# Mutating a minibinder against molybdopterin nucleotidyltransferase

The target is molybdopterin nucleotidyltransferase from Candidatus Bipolaricaulota.

Target sequence: MKVVAVIGHKGAGKTTFLRELIPVLIERGHRVGTAKHVAPDVEPDHLGKDTQLHREAGAERVLLYSDRHGALFWDHEGTPLKDYLDRYMADLDLVLLEGFKTSDYPKIEVYRSGEPLAGRIPVLAVVSDRPVRVPDGTEVLPLDPEAVADFLEAEILSP

Starting binder sequence: GPLEVTVYVEHGNRAYLFQSVLEDPEEQEAYLDRALVLFDDEVDGSEGLAAFFDFNLRLFEEDLRR

This is the structural model for those sequences.
Amino acid sequence: MKVVAVIGHKGAGKTTFLRELIPVLIERGHRVGTAKHVAPDVEPDHLGKDTQLHREAGAERVLLYSDRHGALFWDHEGTPLKDYLDRYMADLDLVLLEGFKTSDYPKIEVYRSGEPLAGRIPVLAVVSDRPVRVPDGTEVLPLDPEAVADFLEAEILSP
Amino acid sequence: GPLEVTVYVEHGNRAYLFQSVLEDPEEQEAYLDRALVLFDDEVDGSEGLAAFFDFNLRLFEEDLRR
């Protein structure tokens, strides 16, 4: 299982690009997962209601399960993300991260305008359909899911 | 072929792991569209997670009725 963080400024087109990239990777035979950190503050009522009742009854973890769908909920108490990826996603080929730009995981930037994050955050590549200035040693890739899939296969997914 | 999708989300001290196996191309597209809202900078993260959770609950209910 390999991990890559997809980073970029707000409005850079990360979602649009991932929508195109993920199907390409899956069609090539890769098993792909995603991980996101959502900033805390207020738990939405719907999320908390059913799982809160189970936890108030003393459940440490709550599993919802059906023939085709599963969901697991727990308090992680600051346990490192790596431990959960290793436990629950180890059977996947690639995990794409969002919201972990200060992590030590390899990163790809999706770029549209302004100062690229690559100038201050080490990244393997910057993906863009526009001219961008990057540090020496940083790859620049076209905004093309096939080209980025080729890059990921060569640089990350290769044994 | 079937799409296996795994989504991990952290929200405060809470962790959420979602996994689905989707055989129908329309289901695959709908699930992927919904999961990728979590990456959308224009959507508040807590609201996006709530919507994704609600979507998954409906999938559980439909599957259990089969």
């Amino acid at each position: 299982m390999k991990v890559v963080a997809v980073i970029g400024h707000k409005g850079a087109g990360k979602t649009t690009f991932l929508r195109e990239l993920i199907p390409v990777l899956i069609e090539r035979g890769h098993r792909v997962g995603t991980a996101k950190h959502v900033a805390p503050d207020v738990e939405p009522d719907h999320l908390g209601k059913d799982t809160q009742l189970h936890r108030e009854a003393g459940a440490e973890r709550v599993l919802l399960y059906s023939d085709r769908h599963g969901a697991l909920f727990w308090d992680h108490e600051g346990t490192p993300l790596k431990d959960y990826l290793d436990r629950y996603m180890a059977d996947l080929d690639l995990v794409l991260l969002e919201g972990f730009k200060t992590s030590d995981y390899p990163k790809i930037e999706v770029y549209r305008s302004g100062e690229p994050l690559a100038g201050r955050i080490p990244v393997l590549a910057v993906v863009s359909d526009r001219p961008v200035r990057v540090p020496d040693g940083t790859e620049v890739l076209p905004l093309d899911p096939e080209a980025v899939a080729d890059f990921l296969e060569a640089e990350i997914l290769s044994p | 072929g079937p799409l296996e999708v795994t989504v991990y989300v952290e929200h405060g001290n809470r962790a959420y792991l979602f996994q689905s196996v989707l055989e129908d191309p329309e289901e695959q597209e709908a699930y992927l569209d919904r999961a990728l809202v979590l990456f959308d900078d224009e959507v508040d993260g807590s609201e996006g997670l709530a919507a994704f959770f609600d979507f998954n609950l409906r999938l559980f209910e439909e599957d259990l009725r089969r």

Every structure and outcome here is computed, and none comes from a measurement.

## A50I and L59Y

Is the A50I/L59Y variant expected to keep, gain or lose binding?

Result: It is likely to keep it, so the starting design remains the baseline, the best design so far.

In the binder's second helix, Ala50 rests against target Pro44, while the larger Ile50 meets target His46 and Leu47 instead. Binder position 59 lies against target His69 as either leucine or tyrosine. The added bulk brings no evident advantage.

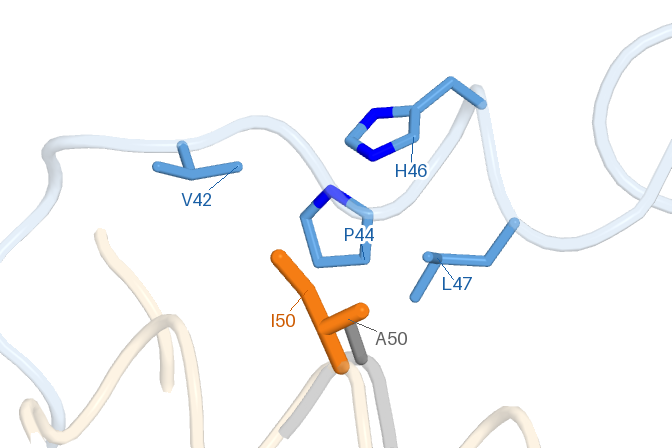
A50I beside target Pro44, His46 and Leu47, with the old side chain in gray, the new one in orange and target residues in blue. Dashes in these pictures mark polar contacts in a single prediction; the discussion ignores those that don't recur across predictions.

## Q19E

How is predicted binding affected by Q19E?

Result: Hardly at all, and the baseline stays.

Position 19, in the binder's second strand, forms a backbone hydrogen bond with target Gly70. Glutamate offers the same backbone as glutamine, which probably explains the tolerance.

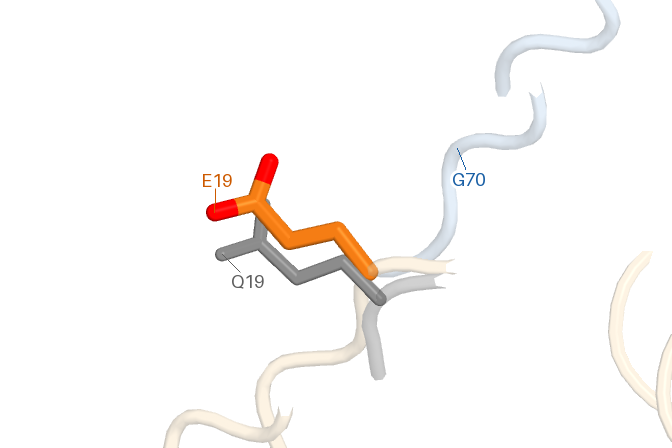
Q19E next to target Gly70.

## F18L and D41Y

Do F18L and D41Y reduce the binder's affinity?

Result: Yes, predicted affinity falls, and neither is kept.

In the baseline, Phe18 of the binder's second strand covers target Ala71 and Phe73, while binder loop residue Asp41 forms a salt bridge with target Lys14 and a hydrogen bond to the backbone of target Gly11. The variant cannot be placed reliably on the target, so its contacts are unknown. Losing either the ring or the charge could be responsible.

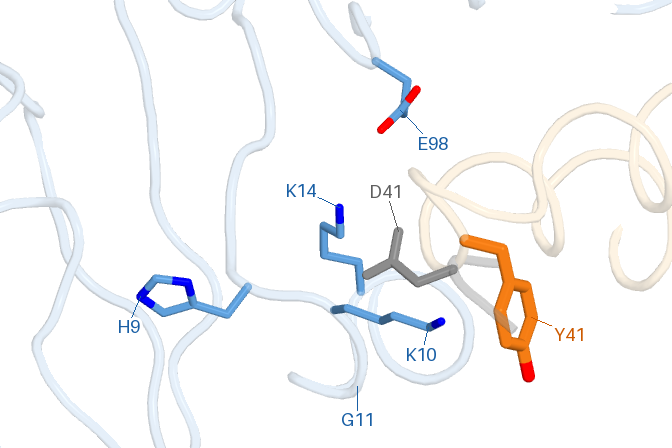
D41Y with target Lys10, Gly11, Lys14 and Glu98.

## L22F and D63L

Do L22F and D63L make the binder less effective?

Result: Yes, it is predicted to bind less well, and the baseline stands.

Binder Leu22, in the second strand, only grazes target His69. Binder Asp63, in the second helix, hydrogen-bonds to the target loop from Ser66 to Arg68 and pairs with that arginine's charge. Leucine can do neither, making D63L the likelier culprit, although the mutations come together and yield no dependable bound structure.

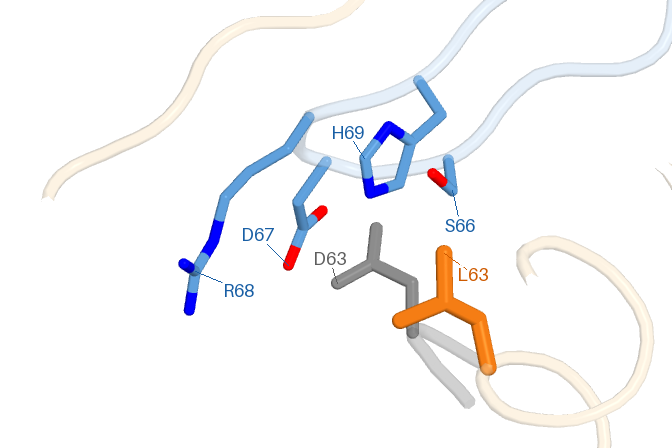
D63L beside target Ser66, Asp67, Arg68 and His69.

## T6W and H11F

Does the T6W/H11F variant bind more tightly than the baseline?

Result: No, modelled binding is essentially unchanged, so both are set aside.

Both sit in the binder's first strand. Trp6 preserves the backbone bond to target Thr34 while trading target Met89 for Leu92. Phe11 retains histidine's contact with target Val38 and adds target Asp41, Val42 and Glu43. Touching more of the target does not automatically improve a design.

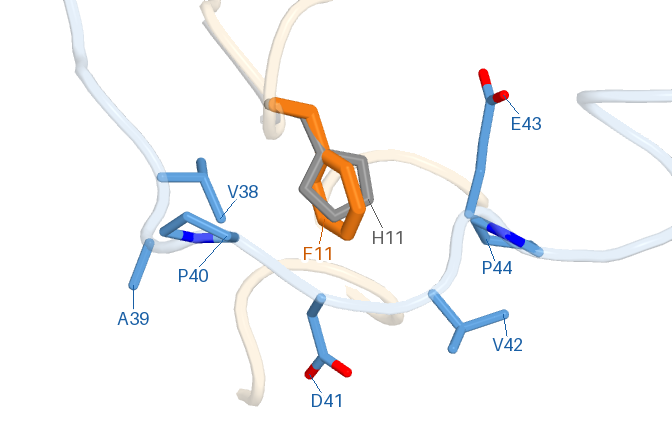
H11F along the target stretch from Val38 to Pro44.

## F60I

How does F60I change binding?

Result: It boosts predicted binding, and the variant becomes the baseline.

Phe60, in the binder's second helix, lies across target Leu64, Tyr65, His69, Gly70 and Ala71. Ile60 has a smaller footprint, centred on target Leu64, His69 and Gly70. Elsewhere, binder Tyr8 gains contact with target Met89, and binder Leu17 with target Leu72. A compact hydrophobic side chain may let the binder settle more comfortably.

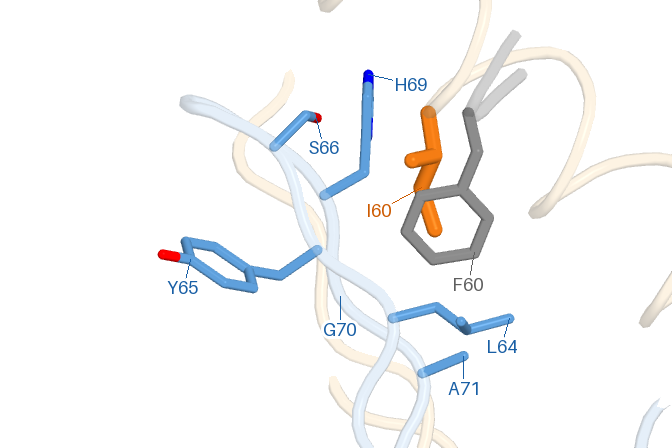
F60I against target Leu64, Tyr65, His69, Gly70 and Ala71.

## L3F and Y16D

Should we expect L3F with Y16D to keep, gain or lose binding?

Result: Binding is expected to hold, and the baseline is unchanged.

In the binder's first strand, Phe3 meets target Ile26 just as leucine does. In its second, Tyr16 touches target Leu47 and Phe73, whereas Asp16 reaches only Phe73. The tyrosine ring appears dispensable in this pairing.

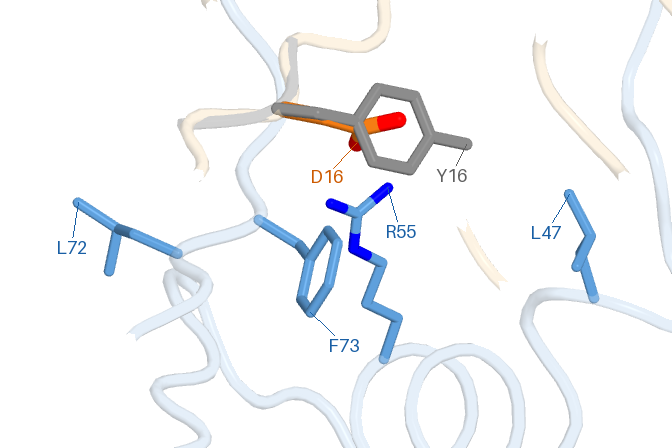
Y16D near target Leu47, Arg55 and Phe73.

## L3M and V5M

How is binding affected by L3M and V5M?

Result: Very positively, with a large predicted gain. Both enter the baseline.

In the binder's first strand, Met3 keeps leucine's contact with target Ile26. Val5 has no consistent partner, but Met5 brushes target Ile22, Ile26, Val32 and Thr34. Binder Leu32 also picks up target Pro23. Long, flexible methionines may fill this mostly hydrophobic patch better, though such light contacts do not fully explain the size of the gain.

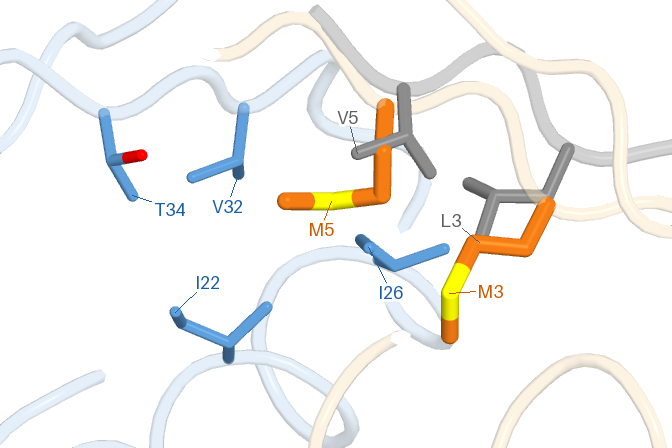
L3M and V5M facing target Ile22, Ile26, Val32 and Thr34.

## D63N and L64I

Do D63N and L64I lower affinity for the target?

Result: Yes, computed affinity decreases, and the pair is dropped.

In the binder's second helix, Asn63 hydrogen-bonds to target Arg68 and His69, but lacks aspartate's salt bridge to Arg68 and its bond to target Ser66. Binder Ile64 only skims that serine, which leucine rests against. As with D63L, the missing charge is a plausible cause that is not tested alone.

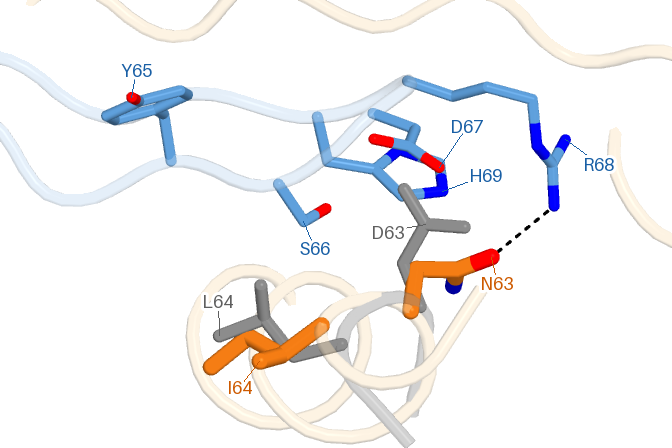
D63N and L64I beside target Ser66, Arg68 and His69.

## F18D and L38V

Is the binder less effective with F18D and L38V?

Result: Yes, it is predicted to bind far less well. The baseline stays.

Baseline Phe18 sits against target Ala71, and Leu38, in the binder's first helix, hydrogen-bonds through its backbone to target Lys36. No trustworthy arrangement emerges for the variant. Putting a charge on the nonpolar surface under position 18 could be costly, and valine is a poorer helix former than leucine, so either may contribute.

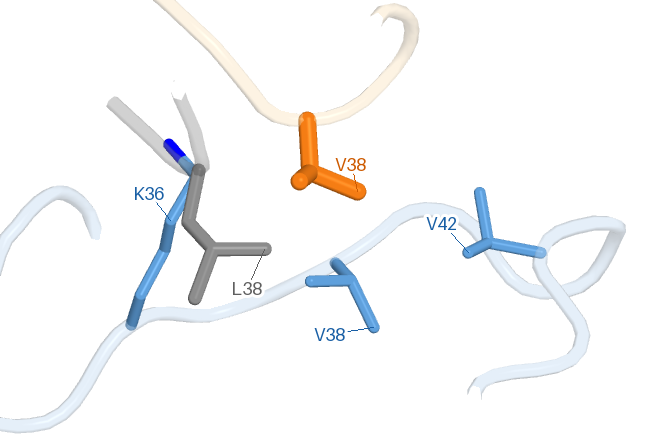
L38V near target Lys36, Val38 and Val42.

## H11A and F39M

Is the H11A/F39M variant likely to keep, gain or lose binding?

Result: It is predicted to keep it, and neither mutation is adopted.

Binder Ala11 touches target Val42 in place of Val38 and Pro44. In the binder's first helix, Met39 retains phenylalanine's contacts with target Leu18, Thr34 and Glu98, while losing target Leu97 and a backbone bond to target Thr15. Methionine seems an adequate hydrophobic stand-in.

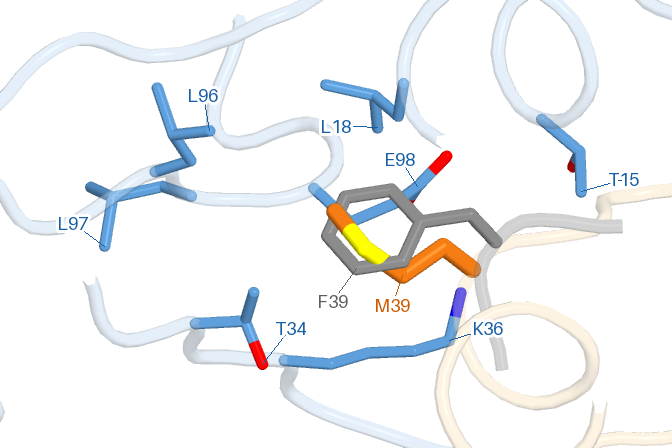
F39M among target Thr15, Leu18, Thr34, Leu97 and Glu98.

## L38E and I60N

Briefly, what do L38E and I60N do to binding?

Result: They erode predicted binding and are left behind.

Binder Glu38 swaps a backbone bond to target Lys36 for a salt bridge with target Lys14, and its neighbours lose their bonds to target Thr15. Binder Asn60 hydrogen-bonds to target Ser66 and His69 but gives up isoleucine's packing around target Leu64. The new polar contacts apparently fail to repay these losses, perhaps because polar groups must shed water to make them.

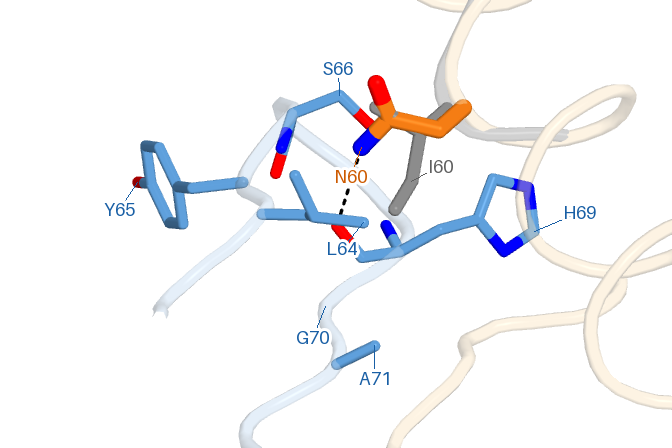
I60N with target Leu64, Ser66, His69 and Gly70.

## A35L and L36A

Does the A35L/L36A variant bind more tightly than the baseline?

Result: Yes, it is predicted to bind more tightly, and both mutations carry forward.

The pair shifts bulk along the binder's first helix. Leu35 lightly reaches target Ile22 and Thr34, where alanine has no lasting contact. Ala36 releases target Leu18 but stays against Arg19. Binder Met5 now packs against target Ile22, and binder Phe39 against target Thr15 and Lys36, suggesting that the helix and its neighbours sit more snugly.

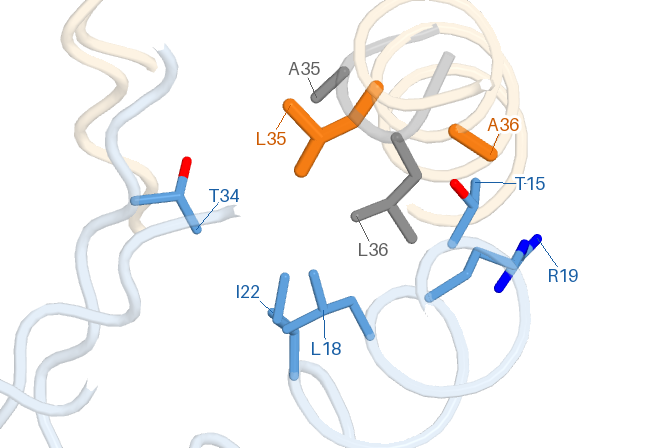
A35L and L36A facing target Leu18, Arg19, Ile22 and Thr34.

## L32D

How does binding respond to L32D?

Result: Very negatively, with a large predicted loss. Leu32 stays in the baseline.

From the binder's first helix, Leu32 nestles against Arg19, Ile22 and Pro23 on a target helix. Asp32 loses Ile22 and scarcely reaches the others. This mutation acts alone, and the likely reason for its cost is that a short, charged side chain cannot cover a hydrophobic patch, even with an arginine nearby.

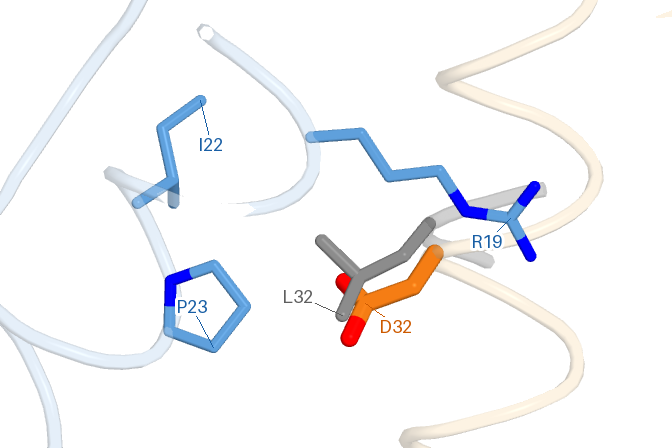
L32D opposite target Arg19, Ile22 and Pro23.

## S20Y and S46K

Do S20Y and S46K reduce affinity?

Result: Yes, predicted affinity drops sharply, and both are discarded.

Ser20, in the binder's second strand, hydrogen-bonds to target His69, and Ser46, in its second helix, to target Asp41. Both bonds disappear: Tyr20 merely leans on His69, and Lys46 on target Val42. Binder Glu23 also loses its salt bridge with target Arg68. One or both sites may need a small polar residue.

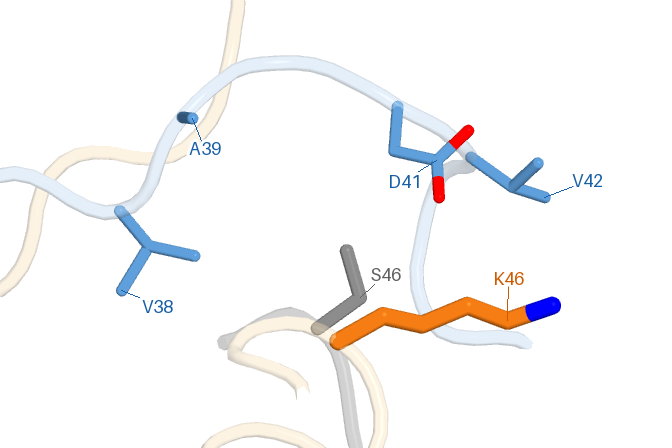
S46K near target Val38, Asp41 and Val42.

## H11Y

Does H11Y leave the binder less effective?

Result: No, it is predicted to bind about equally well, so the baseline holds.

Binder Tyr11 keeps histidine's contact with target Val38 and extends to target Pro40 and Leu47. Together with the phenylalanine and alanine variants, this suggests that side-chain size matters little at this first-strand position.

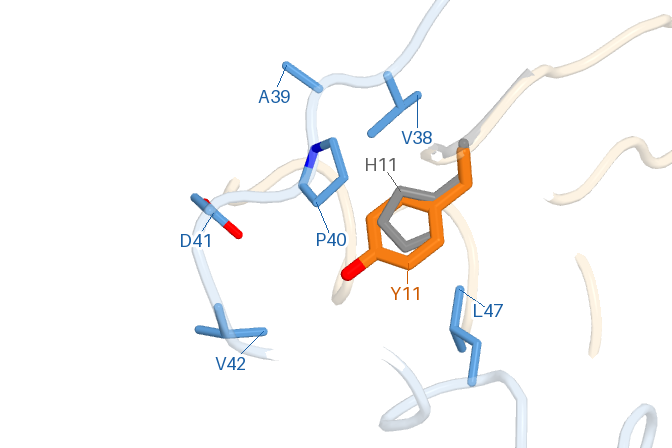
H11Y beside target Val38, Pro40 and Leu47.

## F39M and L64A

Do F39M and L64A give tighter binding than the baseline?

Result: No, computed binding is much the same, and neither is retained.

Binder Met39 holds on to target Leu18 and Glu98 and the backbone bond to target Thr15, but loses phenylalanine's packing against target Thr15, Thr34 and Lys36. Binder Ala64 largely withdraws from target Ser66. Methionine again looks acceptable, and the binder's leucine at 64 seems to contribute little.

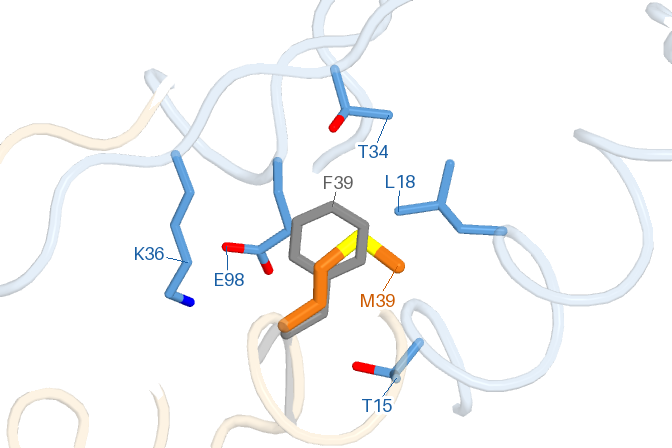
F39M with target Thr15, Leu18, Thr34, Lys36 and Glu98.

## F53T and L64R

In short, how do F53T and L64R change binding?

Result: They strengthen modelled binding, and both join the baseline.

In the binder's second helix, Phe53 touches target Leu47, Thr51 and Phe73, while Thr53 keeps only Phe73. Binder Phe18 and Leu57 now also meet that ring, perhaps because threonine leaves them room. Binder Arg64 replaces leucine's contact with target Ser66 with a hydrogen bond to the backbone of target Tyr65. Either change could supply the gain.

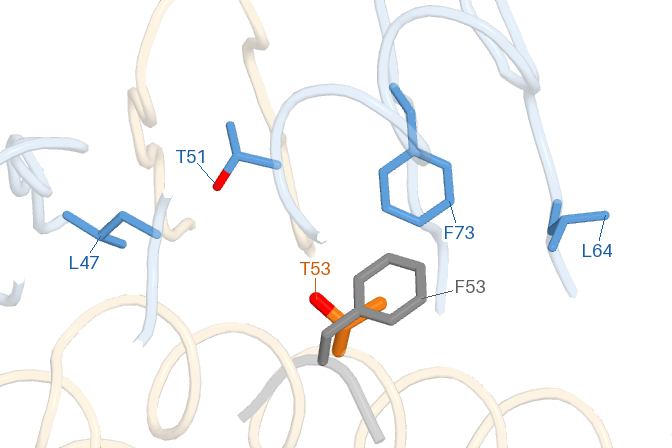
F53T among target Leu47, Thr51, Leu64 and Phe73.

## R14H and L17V

Is the R14H/L17V variant expected to keep, gain or lose binding?

Result: It is expected to lose some binding, so the baseline remains.

In the binder's second strand, Arg14 forms a salt bridge with target Asp75 and lies along target Arg55 and Trp74. His14 offers only a hydrogen bond to Asp75. Binder Val17 preserves leucine's contacts with target Leu72, Trp74 and Tyr88. That points toward the lost arginine without ruling out the smaller valine.

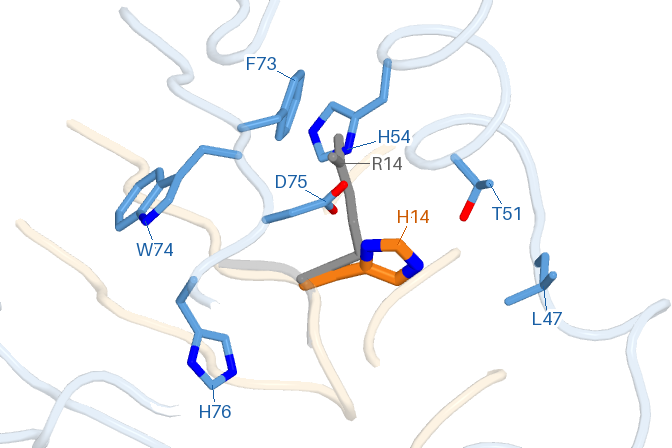
R14H near target Phe73, Trp74, Asp75 and His76.

## The best design: L3M, V5M, A35L, L36A, F53T, F60I and L64R

The baseline reached with F53T and L64R ranks highest in the series. It is predicted to bind far better than the starting design, and its interface is modelled with confidence.

Final binder sequence: GPMEMTVYVEHGNRAYLFQSVLEDPEEQEAYLDRLAVLFDDEVDGSEGLAAFTDFNLRLIEEDRRR

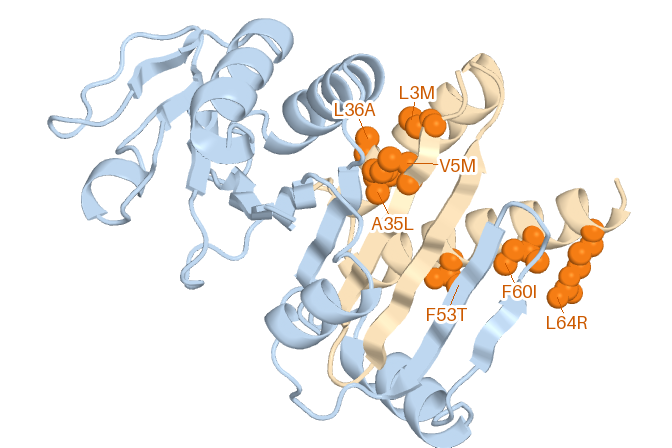
The whole final complex, with the target in pale blue, the binder in pale orange and side chains that differ from the start as orange spheres.

## What this target wants from a binder

The predictions favor a binder whose strands pair with the target's backbone. Binder Thr6, Tyr8 and Glu10 run along target Thr34 to Val38, while binder Ala15, Leu17, Gln19 and Val21 follow target Trp74 back to Arg68.

Around that framework, they favor hydrophobic cover for the target helix bearing Leu18, Ile22 and Ile26. Binder Leu32 has the clearest support, joined by methionines at 3 and 5, the Leu35/Ala36 pair, and phenylalanine or methionine at 39. In the binder's second helix, fit appears to count for more than bulk: isoleucine outranks phenylalanine at 60, and Thr53 does well alongside Arg64.

Paired mutations suggest, less directly, keeping binder Phe18 and Leu38, the serines at 20 and 46, and the salt bridges from binder Arg14, Asp41 and Asp63 to target Asp75, Lys14 and Arg68, respectively. The predictions argue against removing those charges, enlarging both serines, or putting aspartate or asparagine in place of hydrophobic residues, as tried at binder positions 18, 32 and 60. Extra bulk at binder position 11 is tolerated but brings no predicted reward.